Q: The target is an N-acetyltransferase domain-containing protein from an unclassified Rhizobacter.

Target sequence: MLNRASIRPLHLAEIDDIASLAKSIWREHHTKFITDAQIEYMLSGKYTLEDLQPFIGAPDRWFDVLRVDNAICGFLRCIQTSSHQLKLSEVYVSRAQRGRGLGGLLLARAESLAKDIGCKSIFLYVNRRNDVPIATYERAGFASKGEQVFDIGGGFVMEDLLMEKLLHEA

Starting minibinder: MKKKLVKLVRKLIDKFLRKFREKDIDLSVEELAEKVFKLVQKELEKKGLGSKEVEDIVKKENYNFFFSSNP

Backbone model:
């Protein structure tokens, strides 16, 4: 099964497929803790050419696509925020492919990227009510570092948990 | 109009992040995001773009860049 999985940098030709997958995941997962209006507010301007093109060929950010049997099944988005830290912005696996260790492959890819560029930690923010992903990150070695409420404009807020994983060189 | 503004905001965030990264200042992500937010707002105000609507766009884009949640 995982022998046919691959993670490769985004190609421009994949943008429409990525946008469709991402919006489907957003509408599936986030409705449990934010409204449809907030989801559409946050999705506006995401997964467009303008959003994704800066991640192609850049030295400090990555948008990598997960394929299983040559079908797009997920992706990750990372950005280096300092010489020491990589931000894991998005780790998505399609509903049909969850529970098969593919999220772990995406996390391992992010760790490899972070180590390759000399980062000492990876961090992420996750909605504090999103219990299943939080447990997944804890099992992967992320630790909670605190909660914060973000004013994101438009009358909307996000209530997030900061999680961080310290990296150790072998 | 709005698309052009979003492009400018994203460019400014990227510019100021790179400047802070070059200085290797020991800041939390929250401190970095706050400093970048203020610099972007200041730059936009110089261009006559200081409305509440513009501020909301900067808030959203800054969040997406520094804090965007995973599902």
């Amino acid at each position: 099964m995982l022998n046919r999985a691959s993670i490769r940098p985004l190609h421009l030709a994949e943008i429409d497929d990525i946008a469709s997958l991402a919006k489907s995941i957003w509408r599936e997962h986030h409705t449990k803790f934010i409204t449809d209006a907030q989801i559409e507010y946050m999705l506006s301007g995401k997964y467009t050419l303008e959003d994704l093109q800066p991640f192609i060929g850049a030295p400090d950010r990555w948008f990598d696509v997960l394929r299983v049997d040559n079908a797009i099944c997920g992706f990750l988005r990372c950005i280096q925020t300092s010489s020491h830290q990589l931000k894991l912005s998005e780790v998505y696996v399609s509903r049909a492919q969850r529970g098969r260790g593919l999220g772990g492959l995406l996390l391992a890819r992010a760790e490899s990227l972070a180590k390759d560029i000399g980062c000492k930690s990876i961090f992420l923010y996750v909605n504090r009510r999103n219990d299943v992903p939080i447990a997944t990150y804890e099992r992967a070695g992320f630790a909670s570092k605190g909660e914060q409420v973000f004013d994101i404009g438009g009358g909307f807020v996000m209530e997030d948990l900061l999680m961080e994983k310290l990296l150790h060189e072998a | 109009m709005k698309k052009k503004l979003v492009k400018l905001v994203r460019k400014l965030i990227d510019k100021f992040l790179r400047k802070f990264r070059e200085k290797d200042i020991d800041l939390s992500v929250e401190e970095l995001a706050e400093k970048v937010f203020k610099l972007v707002q200041k730059e936009l105000e110089k261009k006559g773009l200081g409305s509440k609507e513009v501020e909301d766009i900067v808030k959203k884009e800054n969040y997406n860049f520094f804090f965007s949640s995973n599902p």

A: Every structure and binding outcome here is predicted by computation rather than measured.

Q: The first design makes the binder changes F67->L and S68->G. F67, in helix 3, rests against the target's Y125 and F150, and the backbone of loop residue S68 hydrogen-bonds to the target's K87. How does it fare?

A: It ranks better and becomes the template. L67 keeps both aromatic partners. G68 only grazes the target, but the binder's N64 and F65 now make backbone hydrogen bonds to K87. A smaller side chain and a flexible glycine may let this stretch settle, though neither change can be credited alone.

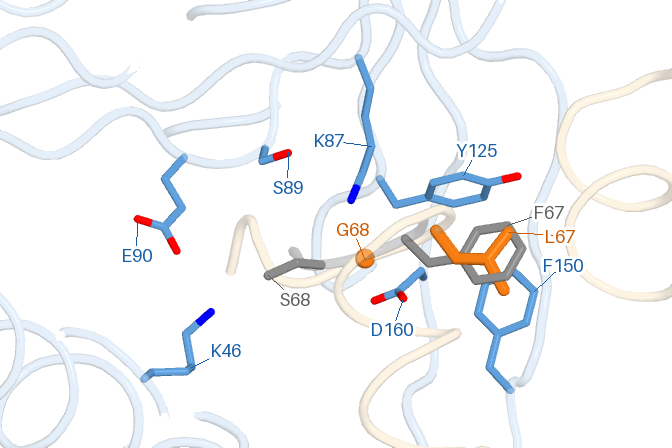
F67->L and S68->G near the target's K87, Y125 and F150, with old side chains gray, new ones orange and target residues blue. Throughout, dashed lines are the polar contacts of just the one model drawn; the discussion ignores those that don't recur across predictions.

Q: What about R10->P in helix 1? The arginine hydrogen-bonds to the backbone of the target's G45 and lies against D51.

A: Predicted binding is far weaker. P10 finds no lasting partner, and the binder's N64 and F65 lose their bonds to K87. Proline cannot donate a hydrogen bond and probably distorts the helix too.

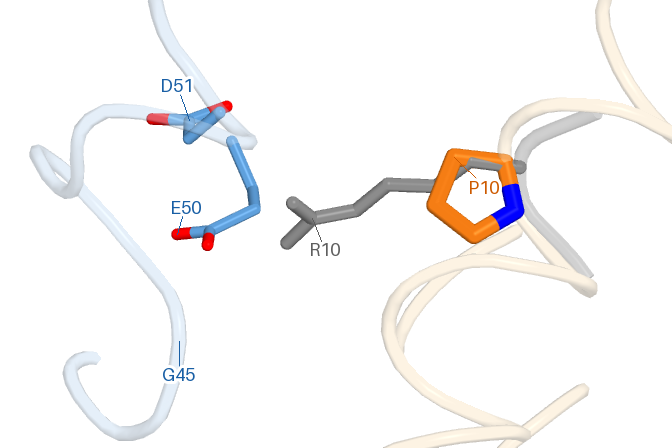
R10->P with the target's G45, E50 and D51.

Q: Next come L67->I and G68->D. The leucine contacts the target's Y125 and F150, while the glycine brushes K87 and Y125.

A: The pair ranks lower. I67 keeps the same partners. D68 forms a salt bridge with the target's K46 but also sits near its negative E90, and the binder's N64 loses its bond to K87. Repulsion may offset the new bridge, or the branched isoleucine may suit the helix less.

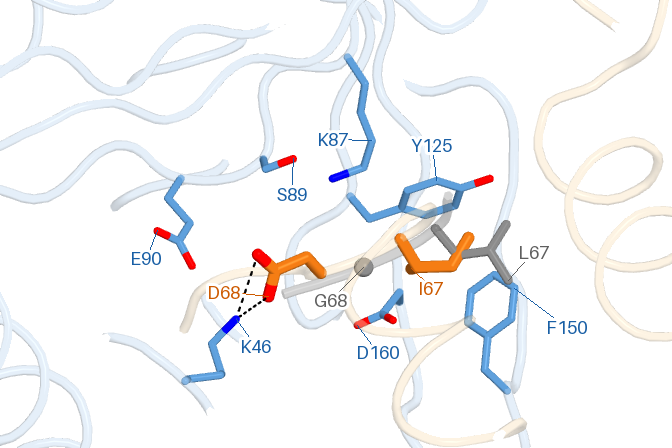
L67->I and G68->D among the target's K46, E90, Y125 and F150.

Q: And L67->P by itself, replacing that leucine against the target's Y125 and F150?

A: It comes out behind in the prediction. P67 still touches both rings and adds a backbone hydrogen bond to K87, so its contacts do not explain the drop. Proline may strain the end of helix 3.

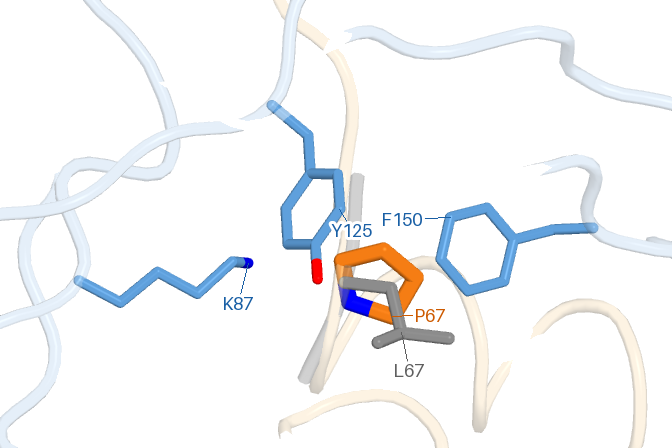
L67->P beside the target's K87, Y125 and F150.

Q: The binder's K59, in helix 3, lies along the target's D151, I152 and G153 and forms a salt bridge with D151. What does K59->A do?

A: It gives a poorer predicted binder. Alanine reaches only I152. Lysine likely contributes both a long chain to cover this strand and a positive tip to pair with the aspartate.

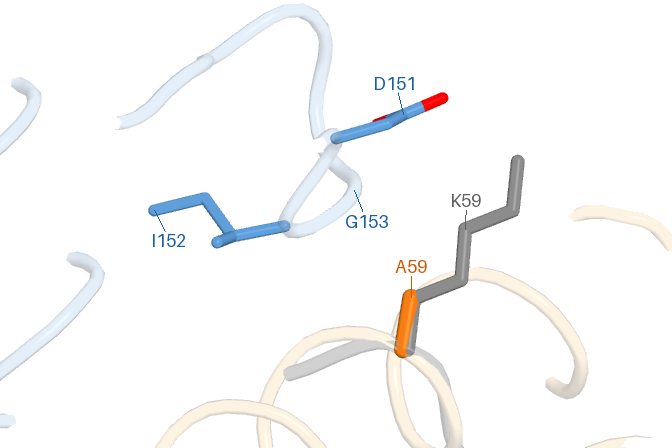
K59->A next to the target's D151, I152 and G153.

Q: How about R10->H, replacing the arginine that meets the target's G45 and D51?

A: This design ranks much worse. H10 loses both partners and only skims E50. Histidine is shorter and mostly uncharged, so it probably can neither reach the G45 backbone nor complement the nearby acids.

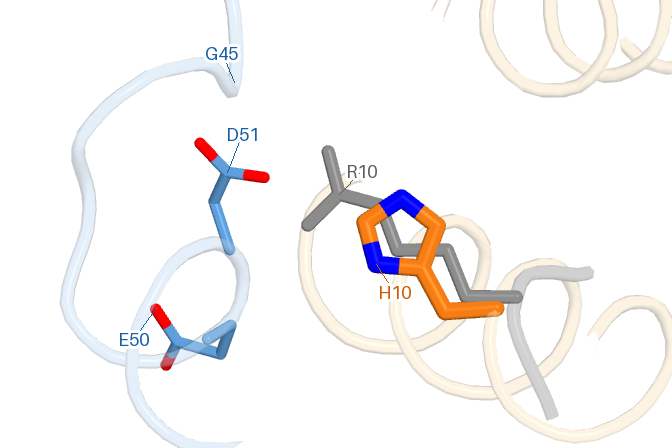
R10->H with the target's G45, E50 and D51.

Q: Take Y63->F with S69->L. Y63, in helix 3, nestles against the target's F150, I152 and M158 and hydrogen-bonds to D160. Loop residue S69 lightly touches the target's S89 and Y92.

A: The design falls far behind in the prediction. F63 keeps the nonpolar contacts but has no hydroxyl for D160. L69 meets the target's W26, M42, N127 and M158 and bonds to Y92 through its backbone, while the binder's N64 lets go of K87. Either the missing hydroxyl or a shifted tail could be responsible.

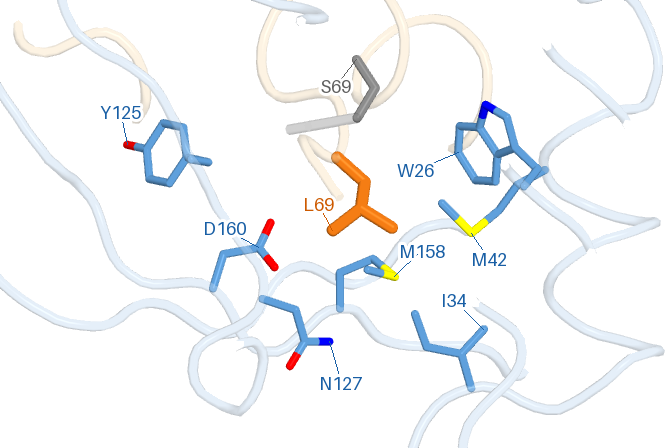
S69->L among the target's W26, M42, N127 and M158.

Q: In helix 2, the binder's E30 hydrogen-bonds to the target's Y125. What happens with E30->H?

A: It ranks worse. H30 loses that bond and only grazes Q148 and F150, and the binder's V29 comes away from Y125 as well. Glutamate is probably the better acceptor for the tyrosine hydroxyl, holding this helix close.

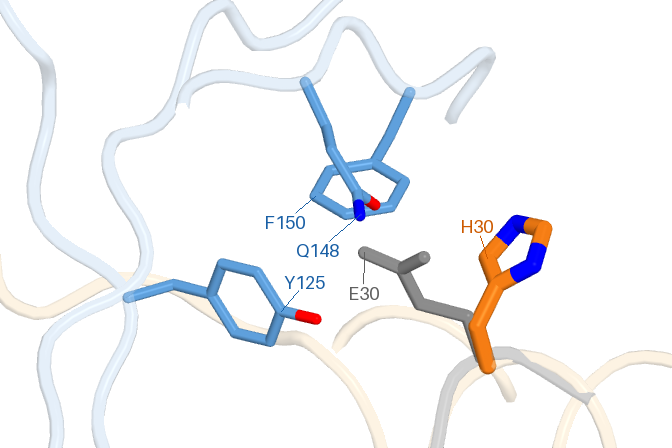
E30->H near the target's Y125, Q148 and F150.

Q: What of V29->L together with K59->Y? V29, in helix 2, sits on the target's F123 and Y125, and K59 has its salt bridge to D151 and contacts with I152 and G153.

A: Predicted binding is much weaker. L29 keeps both rings and reaches K87, but the binder's E30 loses its bond to Y125. Y59 touches D151 and I152 without a salt bridge. Losing that charge pair fits the alanine result, and the larger leucine may also displace E30.

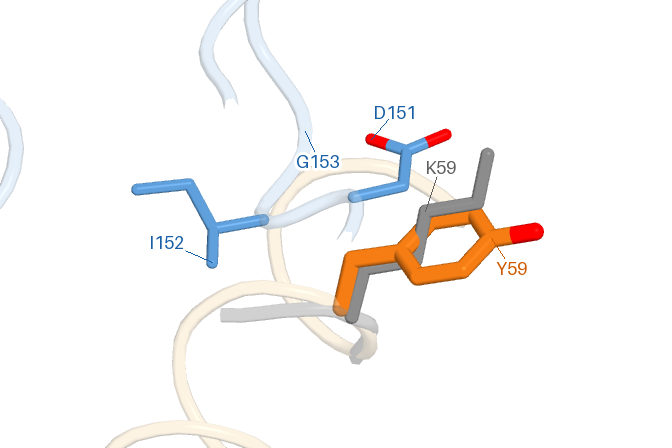
K59->Y beside the target's D151, I152 and G153.

Q: Now D24->S and K60->V. Loop residue D24 hydrogen-bonds to the target's S83. K60, in helix 3, leans on the target's Y41 and hydrogen-bonds to the backbones of Y41 and S44.

A: Together they rank lower. S24 makes no stable contact. V60 still touches Y41 and has a backbone bond to I152, but its side chain cannot replace lysine's hydrogen bonds. Both changes remove polar contacts, so either could account for the result.

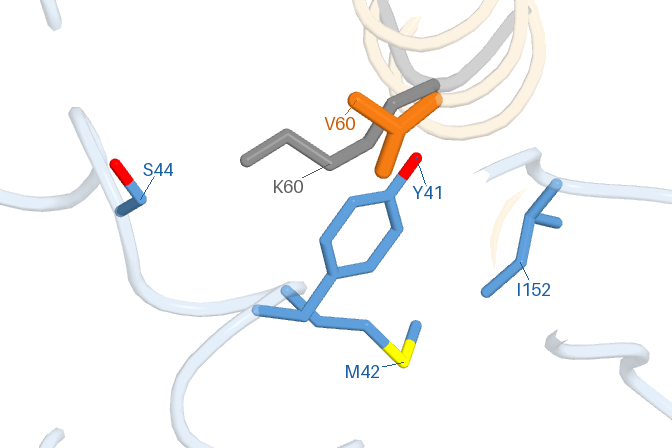
K60->V with the target's Y41, M42, S44 and I152.

Q: And Y63->V with P71->D? Y63 contacts the target's F150, I152, M158 and D160. P71, the binder's last residue, rests on the target's Y92 and makes a backbone hydrogen bond to N130.

A: That is a far poorer predicted binder. V63 keeps F150 and I152 but loses M158 and the D160 bond. D71 stays by Y92 without the N130 bond. Valine probably underfills its site, and aspartate may suit an aromatic neighbour less than proline does.

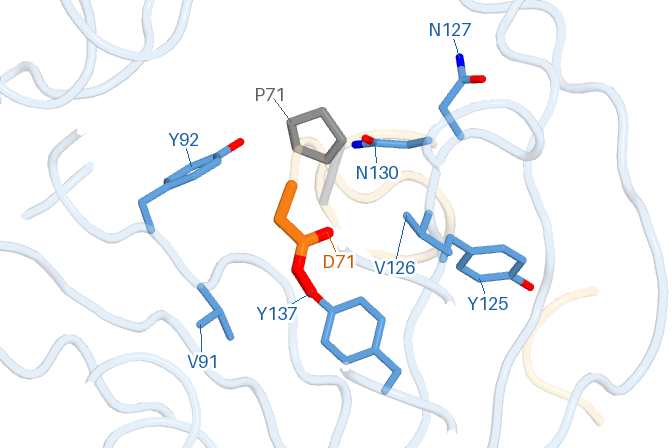
P71->D near the target's Y92, N127 and N130.

Q: How does K59->I with Y63->F compare? The lysine pairs with the target's D151 and the tyrosine with D160, alongside their nonpolar contacts.

A: It ranks far lower. I59 touches I152 and G153, and F63 keeps F150, I152 and M158, but both links to the aspartates vanish. The binder's N64 and F65 also lose their bonds to K87. Nonpolar contact alone seems insufficient on this acidic stretch.

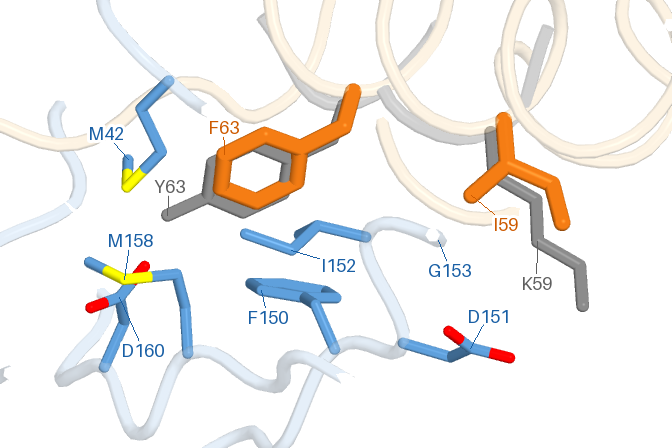
K59->I and Y63->F by the target's F150, D151, I152, M158 and D160.

Q: The binder's L17, in helix 1, touches the target's T81. What about L17->F?

A: It comes out ahead in the prediction and is the new template. F17 covers I79 as well as T81, and the binder's F66 gains a backbone hydrogen bond to K87. The broader ring probably buries more of this strand's nonpolar surface.

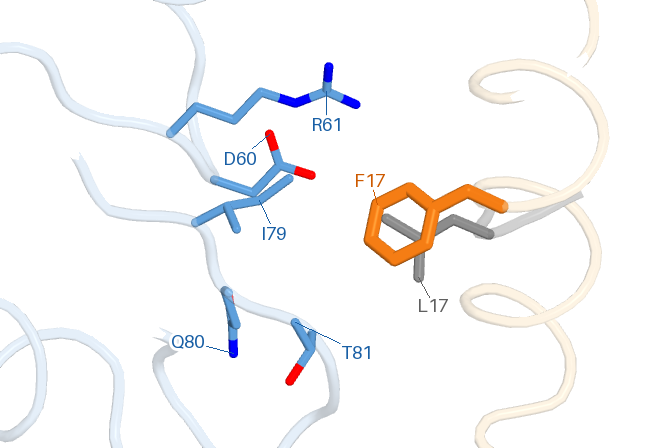
L17->F with the target's I79, Q80 and T81.

Q: On that template, what does K60->E do? The lysine lies on the target's Y41, bonds to the Y41 and S44 backbones, and has a backbone bond to I152.

A: Predicted binding becomes far weaker. E60 keeps only the contact with Y41. Elsewhere the binder's F66 loses its bond to K87, and S69 loses one to D160. Backbone carbonyls at the end of a target helix probably favor a positive donor here, which neither glutamate nor valine supplies.

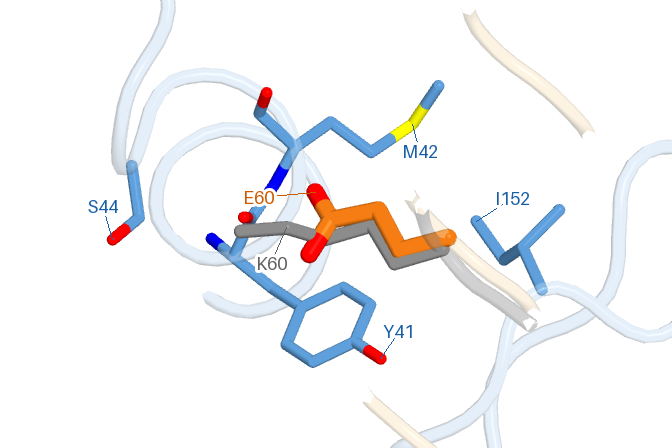
K60->E beside the target's Y41, M42, S44 and I152.

Q: The binder's R21, in helix 1, forms a salt bridge with the target's D60, hydrogen-bonds to the Q80 backbone and lies across Q80, T81 and S82. How does R21->G fare?

A: It ranks worse. With no side chain, G21 holds none of these contacts. Arginine likely suits the spot by combining reach, charge and hydrogen bonding, and glycine may also loosen the helix.

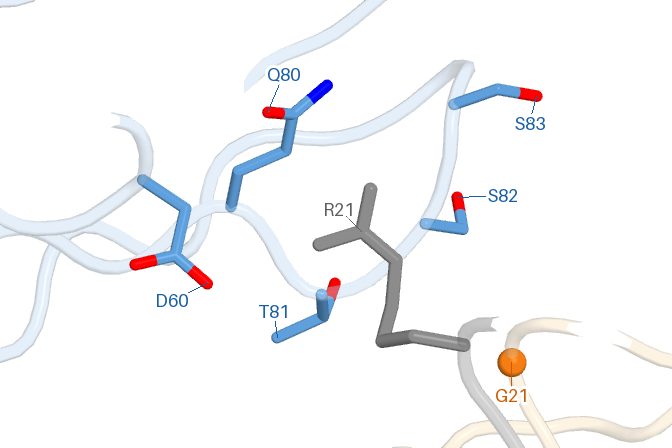
R21->G near the target's D60, Q80, T81 and S82.

Q: Consider V29->W with F65->Y. V29 sits on the target's F123 and Y125, and F65, in helix 3, on its I79.

A: The design is a poorer predicted binder. W29 adds T81 and K87 to the valine's partners, but Y65 only brushes R61, I79 and K87. The binder's R21 also ends up near the target's positive R61. Crowding by tryptophan or a poorly placed tyrosine hydroxyl could be the cause.

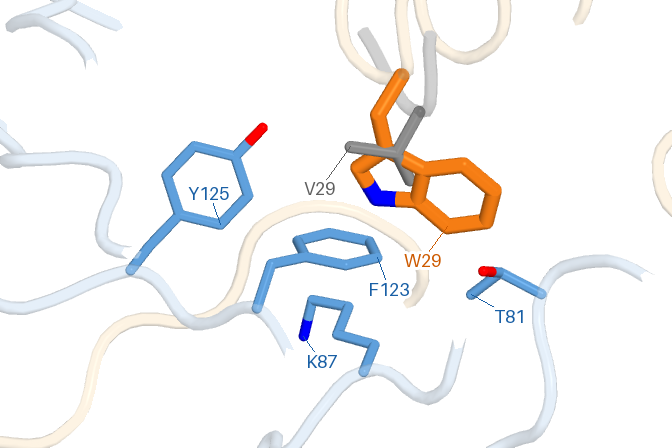
V29->W among the target's T81, K87, F123 and Y125.

Q: What does R10->H do now that the template carries F17? The arginine still hydrogen-bonds to the target's G45 backbone.

A: It ranks lower again, though less sharply than before. H10 touches D51 but makes no bond to G45, and the binder's F66 loses its bond to K87. Every replacement tried here gives up the G45 bond, which suggests that arginine's long reach matters.

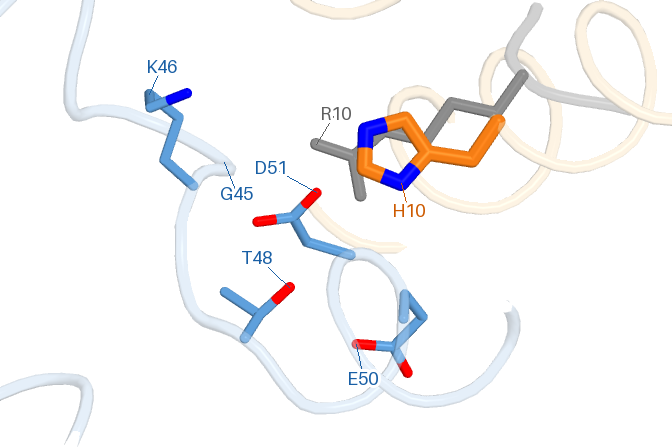
R10->H with the target's G45, E50 and D51.

Q: And D24->Y, replacing the loop aspartate that hydrogen-bonds to the target's S83?

A: It ranks about the same, and the template stays as it is. Y24 has no persistent contact, while the binder's I25 picks up the target's H84. The S83 bond seems dispensable, hinting that K60->V was the costlier partner of D24->S earlier.

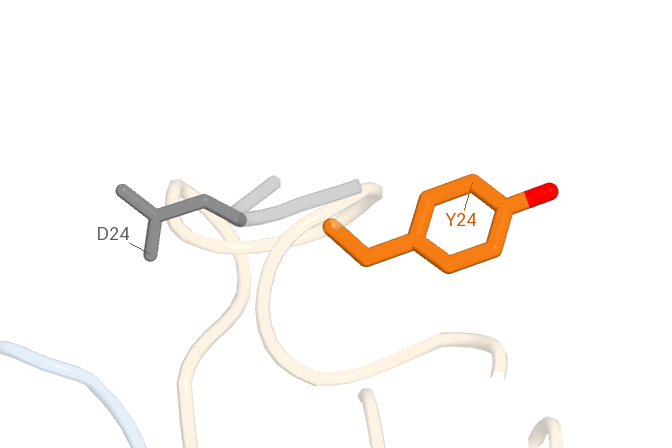
D24->Y, with the old binder overlaid on the new pose and no target residue near enough to draw.

Q: Which design is best overall?

A: The one carrying L17->F, F67->L and S68->G. It ranks better than the start, and its interface is predicted with confidence.

Final sequence: MKKKLVKLVRKLIDKFFRKFREKDIDLSVEELAEKVFKLVQKELEKKGLGSKEVEDIVKKENYNFFLGSNP

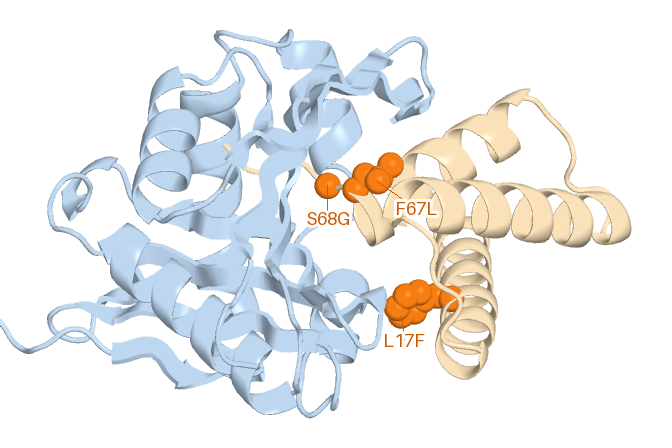
The whole final complex, with the target pale blue, the binder pale orange and side chains that differ from the start as orange spheres.

Q: What does this target want from a binder?

A: The predictions favor long, positive side chains at several binder positions: R10 for the target's G45 backbone, R21 for D60 and Q80, K59 for D151, and K60 for the Y41 and S44 backbones. They also favor an acceptor such as E30 for the target's Y125. Binder Y63 appears to matter for both its ring and its bond to the target's D160, although it is only ever replaced alongside another change.

For nonpolar contact, the favored binder residues are F17 over the target's I79 and T81, a compact V29 on F123 and Y125, and L67, with G68 beside it, against Y125 and F150. Binder position 24 looks tolerant.

The predictions argue against proline at binder positions 10 and 67, negative charge at 60, and shortening or neutralizing those arginines and lysines. Extra bulk at 29 or 69 is also suspect, though seen only in paired changes, and added contact there does not make up for polar bonds lost elsewhere.